# Reshaping a Nanobody Interface with a CarD-like Protein

The surface covered by the nanobody had two parts. One was a set of strands and loops with exposed aromatic side chains and an accessible backbone edge, and the other was a helical region of mixed charged and aliphatic residues. The target was a CarD-like/TRCF RNAP-interacting domain-containing protein from Chloroflexota.

Target sequence: MTESQSYSVGDWIVHSQYGIGQLKGVDVKGISGEEINYYRVQTADSTFWVPFDQMDGDKLRPVSTTEEIQLAIDALQKPPQEMSSNFKIRQIRIKEALVGNTPQASAGIIRDLRALQRKKGILNQSERDALRIIKQRLVDEWAIVSDVNTNEVMLKVESLLESH

Starting nanobody sequence: QVQLQESGGGLVQAGDSLRLSCAASGRTFSKYDMGWFRQAPGKEREFVAGISWDGYIPHYADFVKGRFTISRDNVKNTVYLQMNSLKPEDTAVYYCAALEEGLPIVLRSLYDYWGQGTQVTVSS

Computed backbone of the complex, before any changes:
Amino acid sequence: MTESQSYSVGDWIVHSQYGIGQLKGVDVKGISGEEINYYRVQTADSTFWVPFDQMDGDKLRPVSTTEEIQLAIDALQKPPQEMSSNFKIRQIRIKEALVGNTPQASAGIIRDLRALQRKKGILNQSERDALRIIKQRLVDEWAIVSDVNTNEVMLKVESLLESH
Amino acid sequence: QVQLQESGGGLVQAGDSLRLSCAASGRTFSKYDMGWFRQAPGKEREFVAGISWDGYIPHYADFVKGRFTISRDNVKNTVYLQMNSLKPEDTAVYYCAALEEGLPIVLRSLYDYWGQGTQVTVSS
């Protein structure tokens, strides 16, 4: 059993490309004469549809457990790893974190980007955008898992990052 | 490289429909997720709709509220945005963009290729 999932309306999922969302319903769409069943997924400000046969792919997972969130909390508290002085190498690492899409990996890159910002003063546009979206995704997932207000979680994340 | 060219914009009245097209030149079009963004004067470029490389996963910003439909034709190397029930608030330059598969579709800074844009103006 395991990781291969039977999903139901109301479940929360995380998609590496589309973010965290709640299954709101099932829709049928005709594509090239074939009826395909979709889950309709609602994020904070958008909606996307995932075919049933793509729900088991490596880009989508259920929301984390409390243990997995604790791993992210621990990662936020670890000393930052120095990011490369080479912009291209930094971009590769950021893209890898976006694709990997786990709370622990997200926490690591958030921590290290914040440390880079403290060192050089201003992140470039792509680094600022990545920090913003990765941090918001971690906060949103943590808030859902723990059933707490997202603003309270954001404050906790900022507090943990400031302890460096 | 991929080059993108939007067409189909124009001046219409509230309640009208328009169909935007984005023609791509490049043999690798089918490897990219595609997005439509819009930019009204004085505002930041914002995500409107996106579609996965294989055409199976559409994504819409909530302000669309079921009025727009994104689709793609990988034989013709074209992505479309059917816009129905247009409102004055939809007035903007609409941009087509291509994103490496696997990256967040709503994050405009990660898109590698952009069209020049097409103006949509909706009068009240």
């Amino acid at each position: 059993m395991t990781e291969s999932q039977s999903y139901s309306v109301g479940d929360w999922i995380v998609h590496s490309q589309y973010g965290i969302g709640q299954l709101k319903g099932v829709d049928v769409k005709g594509i090239s004469g074939e009826e395909i069943n979709y889950y309709r997924v609602q994020t904070a400000d958008s909606t996307f549809w995932v075919p049933f046969d793509q729900m088991d792919g490596d880009k989508l997972r259920p929301v984390s457990t409390t243990e997995e969130i604790q791993l992210a909390i621990d990662a936020l508290q670890k000393p930052p790893q120095e990011m490369s002085s080479n912009f291209k190498i930094r971009q590769i690492r950021i893209k890898e974190a976006l694709v990997g899409n786990t709370p622990q990996a997200s926490a690591g890159i958030i921590r290290d980007l914040r440390a880079l910002q403290r060192k050089k003063g201003i992140l470039n546009q792509s680094e600022r955008d990545a920090l913003r979206i990765i941090k918001q995704r971690l906060v949103d997932e943590w808030a859902i898992v723990s059933d707490v207000n997202t603003n309270e979680v954001m404050l906790k994340v900022e507090s943990l990052l400031e302890s460096h | 490289q991929v080059q993108l060219q939007e067409s189909g914009g124009g001046l219409v009245q509230a309640g009208d429909s328009l169909r935007l097209s984005c023609a791509a030149s490049g043999r690798t079009f089918s490897k990219y997720d595609m997005g439509w963004f819009r930019q009204a004067p004085g505002k930041e470029r914002e995500f409107v709709a996106g579609i996965s490389w294989d055409g199976y996963i559409p994504h819409y910003a909530d302000f669309v509220k079921g009025r727009f439909t994104i689709s793609r034709d990988n034989v013709k190397n074209t992505v479309y945005l059917q816009m129905n029930s247009l409102k004055p608030e939809d007035t903007a330059v609409y941009y087509c963009a291509a994103l490496e598969e696997g990256l967040p579709i709503v994050l405009r800074s990660l898109y590698d290729y952009w069209g020049q844009g097409t103006q949509v103006t909706v009068s009240s």

All structures and outcomes here were predicted computationally, and none was checked by experiment. Residues are numbered sequentially along each chain, without an antibody numbering scheme.

In the starting model, the binder's CDR2 and adjoining framework lay along a target strand, with Pro58, Tyr60 and Asp62 making backbone hydrogen bonds to target Trp49, Thr47 and Asp45. CDR3 held target Gln17 and reached the helices. Each trial was compared with the parent sequence, meaning the best design up to that point.

## Trial 1: Ile57Val/Leu103Ala

Ile57Val/Leu103Ala was predicted to be an affinity-reducing change. Binder Ile57 had rested against target Tyr18 and Pro51, whereas valine kept only the Tyr18 contact. Alanine at 103 retained the backbone hydrogen bond to target Gln17 but lost leucine's packing against Lys95. Both swaps removed nonpolar surface, a likely cause of the decline, and neither was kept.

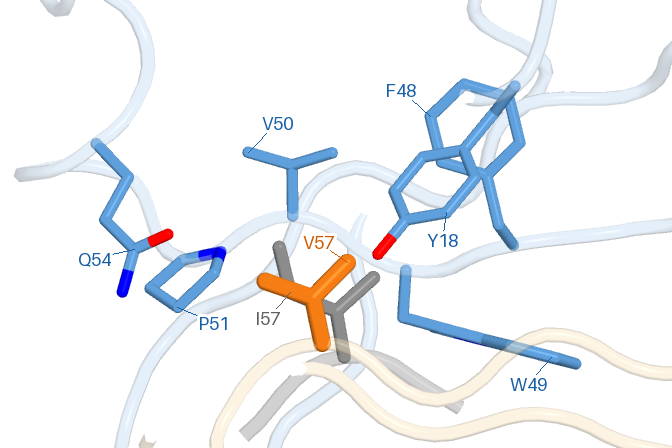
The Ile57Val swap near target Tyr18 and Pro51, with the old side chain in gray, the new one in orange and target residues in blue. Only one of the repeated predictions is pictured each time, with dashes for its possible hydrogen bonds; some don't hold up in repeat predictions, and the text doesn't count them.

## Trial 2: Ser52Glu

What Ser52Glu produced was far weaker predicted binding. Binder Ser52 had only grazed target Tyr18, yet with glutamate the complex could not be modelled reliably. The longer, charged side chain may have been hard to accommodate there. Serine was retained.

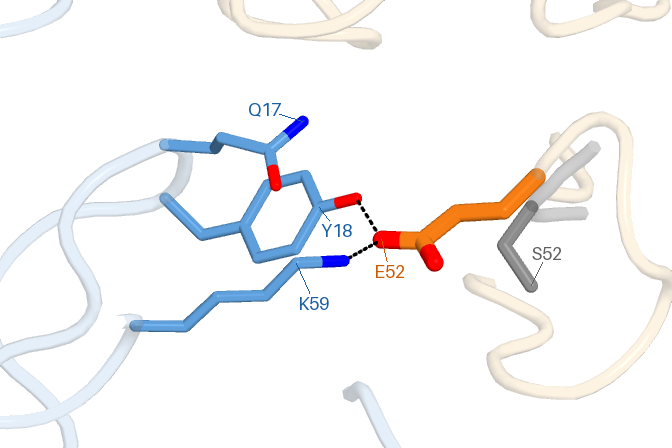
The Ser52Glu swap with target Gln17, Tyr18 and Lys59.

## Trial 3: Asp33Ser/Leu103Gly

Predicted affinity for the Asp33Ser/Leu103Gly variant went down. Serine lost the hydrogen bond from binder Asp33 to target Gln17, while glycine kept the backbone bond at 103 but could not pack against target Lys95.

Elsewhere, binder Tyr56 lost contact with target Ile31, although binder Ile57 gained a backbone hydrogen bond to target Tyr18 and binder Ile105 settled against Gln17. The losses apparently outweighed these gains, and the parent sequence stood.

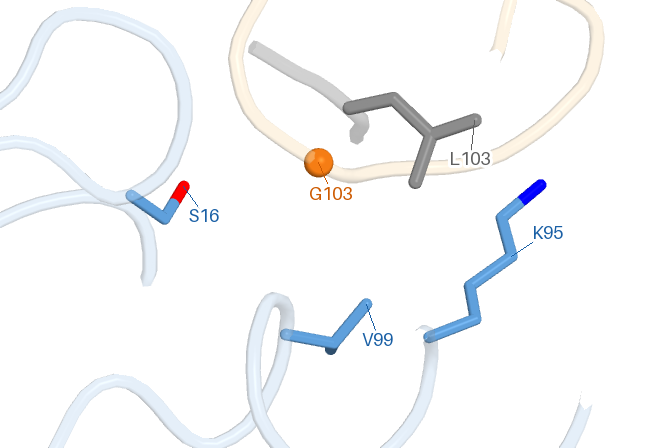
The Leu103Gly swap with target Ser16, Lys95 and Val99.

## Trial 4: His59Trp/Pro104Asp

Under His59Trp/Pro104Asp, modelled binding was severely impaired. Binder His59 had contacted target Tyr18, Ser46 and Phe48, and binder Pro104 had leaned on target Leu98. The variant gave no dependable bound structure and was dropped. Tryptophan may have been too bulky, or aspartate ill suited to a nonpolar neighbour, but the two effects could not be separated.

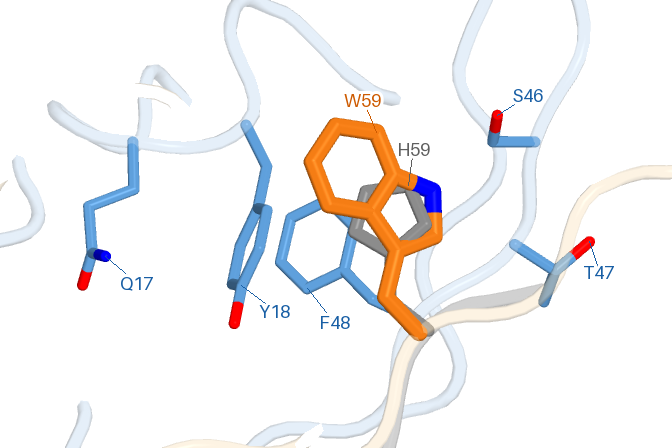
The His59Trp swap with target Tyr18, Ser46 and Phe48.

## Trial 5: Tyr56Glu/Leu103Ala

In the computed complex, Tyr56Glu/Leu103Ala was a strongly affinity-reducing change. Binder Tyr56 had covered target Ile31 and Ile36 and made a backbone hydrogen bond to Tyr38, whereas glutamate made only glancing contacts. Binder Ala103 again lacked the packing against target Lys95.

Trial 1 shared the alanine swap and suffered less, which suggested that replacing an aromatic ring with a carboxylate beside two isoleucines was costly. Neither swap was kept.

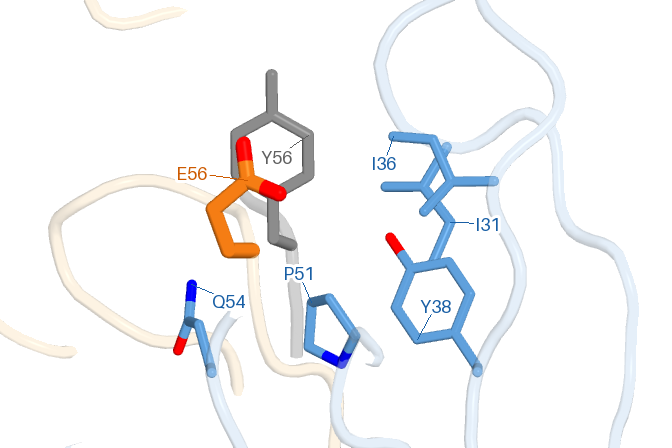
The Tyr56Glu swap with target Ile31, Ile36 and Tyr38.

## Trial 6: Pro104Gly

Pro104Gly produced much weaker predicted binding, and the nanobody could no longer be placed with confidence. Proline restricts the backbone and glycine frees it, so the swap probably loosened CDR3 as well as removing the ring that met target Leu98. It also suggested that losing proline might have been enough to explain trial 4. Pro104 stayed.

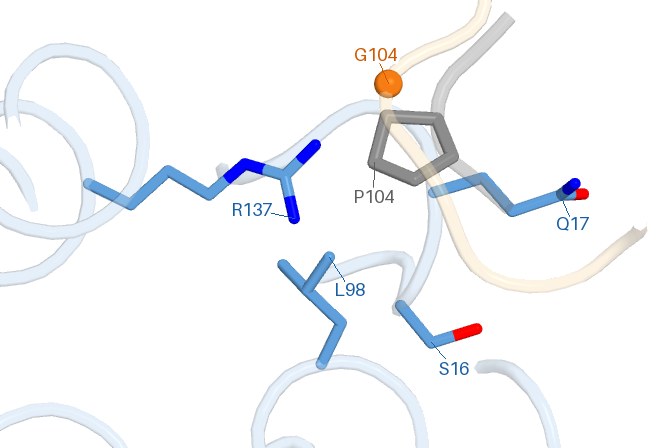
The Pro104Gly swap with target Gln17, Leu98 and Arg137.

## Trial 7: Asp33Tyr/Ile57Phe

Predicted affinity for Asp33Tyr/Ile57Phe stayed about the same. Binder position 33 exchanged its hydrogen bond to target Gln17 for packing against Tyr18. Phenylalanine at 57 kept isoleucine's contacts, reached target Val50 and Gln54, and added a backbone hydrogen bond to Tyr18.

Binder Val106 also met target Ile133, while binder His59 lost its packing against target Ser46. Broader nonpolar contact may have been offset by the lost bond to Gln17. The parent sequence was unchanged.

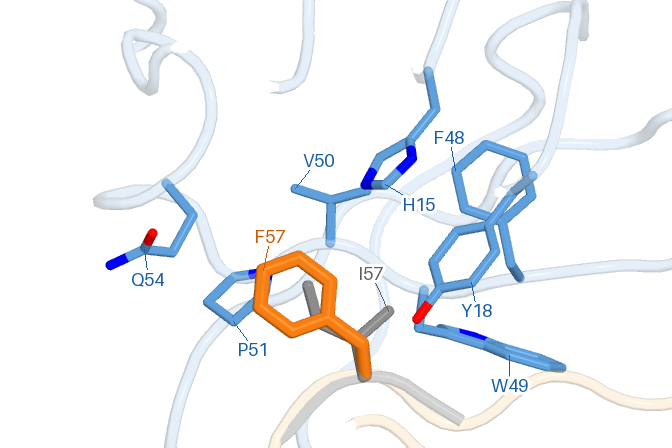
The Ile57Phe swap with target Tyr18, Val50, Pro51 and Gln54.

## Trial 8: Gly102Lys

Under Gly102Lys, binding was predicted to be impaired. Binder Gly102 had scarcely met the target, whereas lysine formed a salt bridge with target Asp58 and lay against Lys59 and Val99. Binder Ile57 also reached target Gln54. These added contacts did not explain the decline, and the loop may simply have needed glycine's backbone freedom. The swap was discarded.

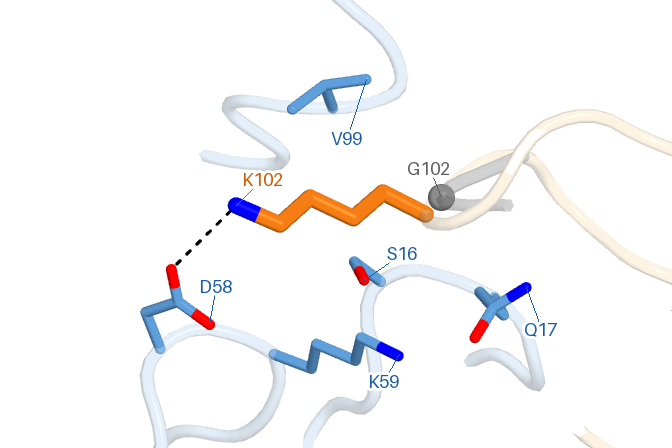
The Gly102Lys swap with target Asp58, Lys59 and Val99.

## Trial 9: Gly102Pro/Leu103Tyr

Gly102Pro/Leu103Tyr was modelled as an affinity-reducing change. Proline merely brushed target Gln17 and Val99, while tyrosine preserved leucine's interactions and added packing against Val99. Again the contacts offered no clear explanation. A preference for glycine at binder position 102 would fit this trial and trial 8, although tyrosine could have contributed. Neither swap was carried forward.

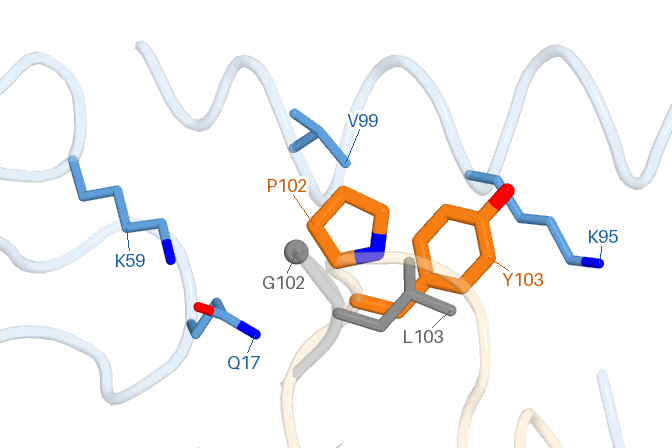
The Gly102Pro/Leu103Tyr swaps with target Gln17, Lys95 and Val99.

## Trial 10: Leu103Glu/Leu110Ser

What Leu103Glu/Leu110Ser produced was weaker computed binding. Glutamate still lay against target Lys95 but formed no salt bridge with it, and serine lost the faint contact between binder Leu110 and target Leu98.

The salt bridge from binder Glu101 to target Lys59 also disappeared, as did the packing of binder Leu107 against target Asp129. This suggested a wider disturbance of CDR3. Both leucines were retained.

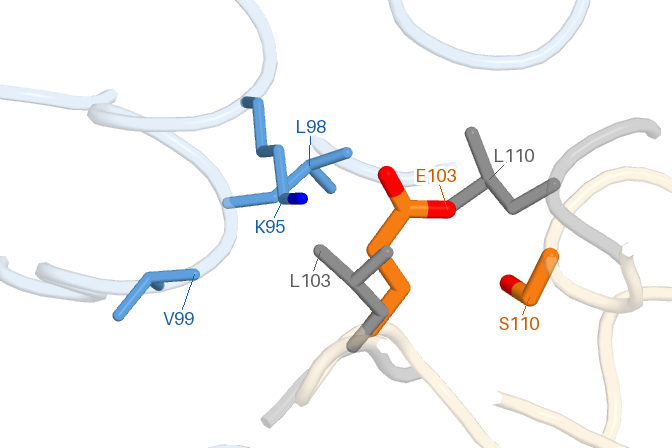
The Leu103Glu/Leu110Ser swaps with target Lys95, Leu98 and Val99.

## Trial 11: Ser52Ile

Predicted affinity for Ser52Ile fell sharply, and no trustworthy bound arrangement emerged. A charged and a nonpolar replacement had now fared alike at this binder position. The simplest inference was that the space beside target Tyr18 required a small residue, however little contact it made. Serine remained.

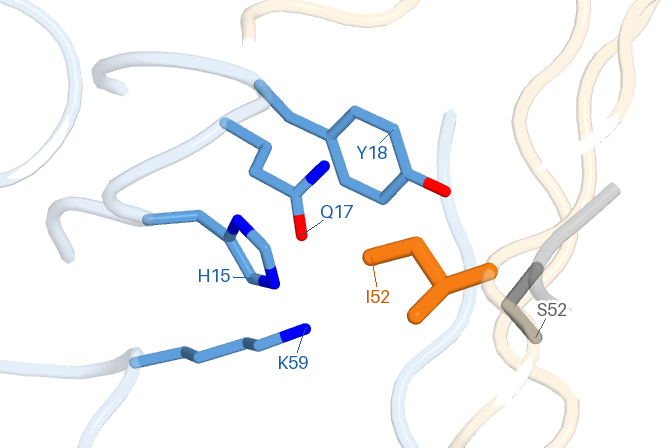
The Ser52Ile swap with target His15, Gln17 and Tyr18.

## Trial 12: Leu103Pro/Ser109Glu

With Leu103Pro/Ser109Glu, expected binding was impaired. Proline, which has no amide hydrogen to donate, lost the backbone bond to target Gln17 and most of the contact with Lys95. Glutamate at 109 replaced serine's hydrogen bond to target Asp129 with packing and formed a salt bridge with Arg132, while binder Leu107 lost its Asp129 contact.

The new ion pair apparently did not compensate for the losses, and both swaps were set aside.

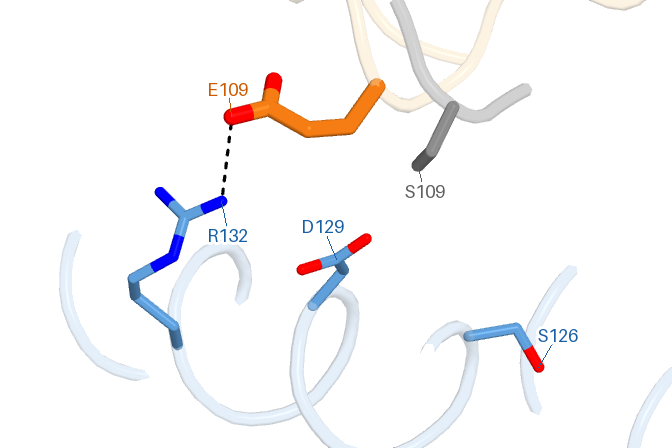
The Ser109Glu swap with target Ser126, Asp129 and Arg132.

## Trial 13: His59Ile

His59Ile was predicted to be an affinity-enhancing change. Like histidine, isoleucine sat against target Tyr18, Ser46 and Phe48, but it gave up the hydrogen bond to Ser46.

Because this swap was made alone, the gain belonged to binder position 59. A site flanked by two aromatic rings probably suited a nonpolar side chain, which costs less to remove from water than histidine does. Ile59 entered the parent sequence.

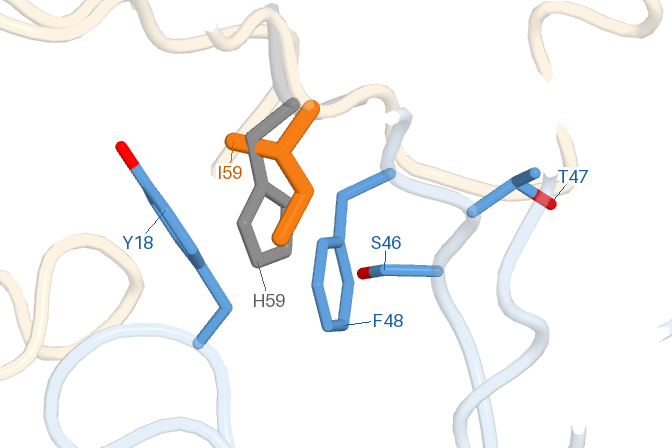
The His59Ile swap with target Tyr18, Ser46 and Phe48.

## Trial 14: Ile57Met/Val106Met

Ile57Met/Val106Met produced tighter predicted binding than the new parent sequence. Binder Met57 kept the contacts with target Tyr18 and Pro51, extended to His15, Phe48 and Val50, and made a backbone hydrogen bond to Tyr18. Binder Met106 packed against target Ser46, which valine had hardly reached.

Methionine's long, flexible chain plausibly filled space that the branched residues left open. Neither swap could be credited alone, and both were carried forward with Ile59.

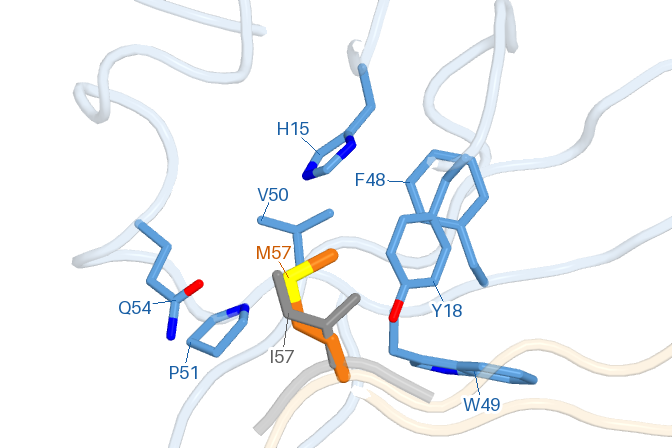
The Ile57Met swap with target His15, Tyr18, Phe48, Val50 and Pro51.

## Trial 15: Ile105Phe/Leu107Phe

Predicted affinity for Ile105Phe/Leu107Phe went up. Binder Phe105 preserved the backbone bond to target Gln17 and the contact with Tyr18, and added packing against Gln17. In the parent sequence, binder Leu107 had by now come to rest on target Ile133. Phenylalanine kept that contact and also reached Arg137.

Binder Leu103, Pro104 and Leu110 gained contacts with target Leu98, Gln17 and Ile133, respectively, while binder Met57 lost touch with target His15. The larger rings may together have seated CDR3 more snugly, and both were kept.

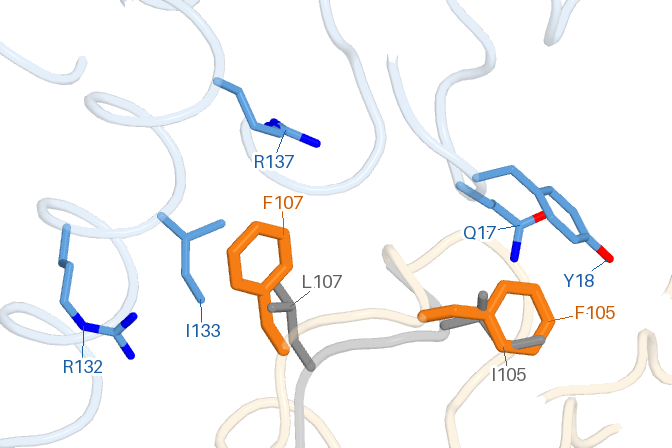
The Ile105Phe/Leu107Phe swaps with target Gln17, Tyr18, Ile133 and Arg137.

## The resulting design

The best design carried Ile57Met/His59Ile/Ile105Phe/Val106Met/Leu107Phe. Its predicted binding was far better than that of the starting nanobody, and its interface was modelled with confidence.

Final sequence: QVQLQESGGGLVQAGDSLRLSCAASGRTFSKYDMGWFRQAPGKEREFVAGISWDGYMPIYADFVKGRFTISRDNVKNTVYLQMNSLKPEDTAVYYCAALEEGLPFMFRSLYDYWGQGTQVTVSS

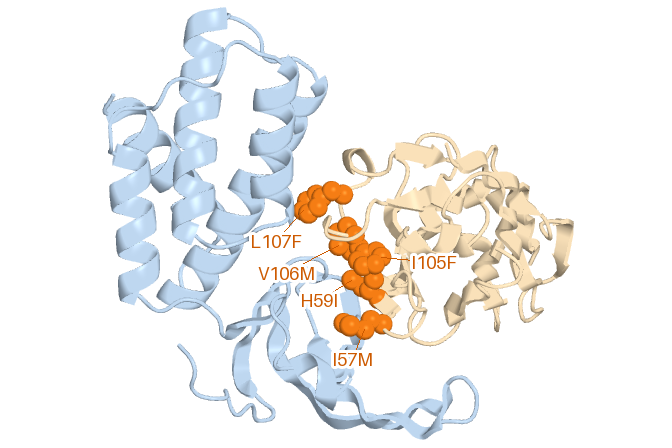
The whole final complex, with the target in pale blue, the binder in pale orange and side chains that differ from the start as orange spheres.

## What this target wants from a binder

The predictions favored fuller nonpolar packing around target Tyr18 and Phe48 and toward Ile133. On the binder, this meant isoleucine at 59, methionines at 57 and 106, and phenylalanines at 105 and 107, with the methionines and phenylalanines supported only as pairs.

The best model also kept aromatic Tyr56 over target Ile31 and Ile36, along with a polar scaffold. Binder positions 58, 60 and 62 paired with the target backbone, while binder Asp33 and the backbone at 103 and 105 held target Gln17. Binder Glu100 and Glu101 formed salt bridges with target Lys95 and Lys59.

Single swaps argued against enlarging binder Ser52 or replacing Gly102 or Pro104. Paired swaps cautioned, less directly, against glutamate at 56 and against replacing Leu103. New salt bridges did not ensure better predicted binding, and the gains came from hydrophobic swaps at positions already touching the target.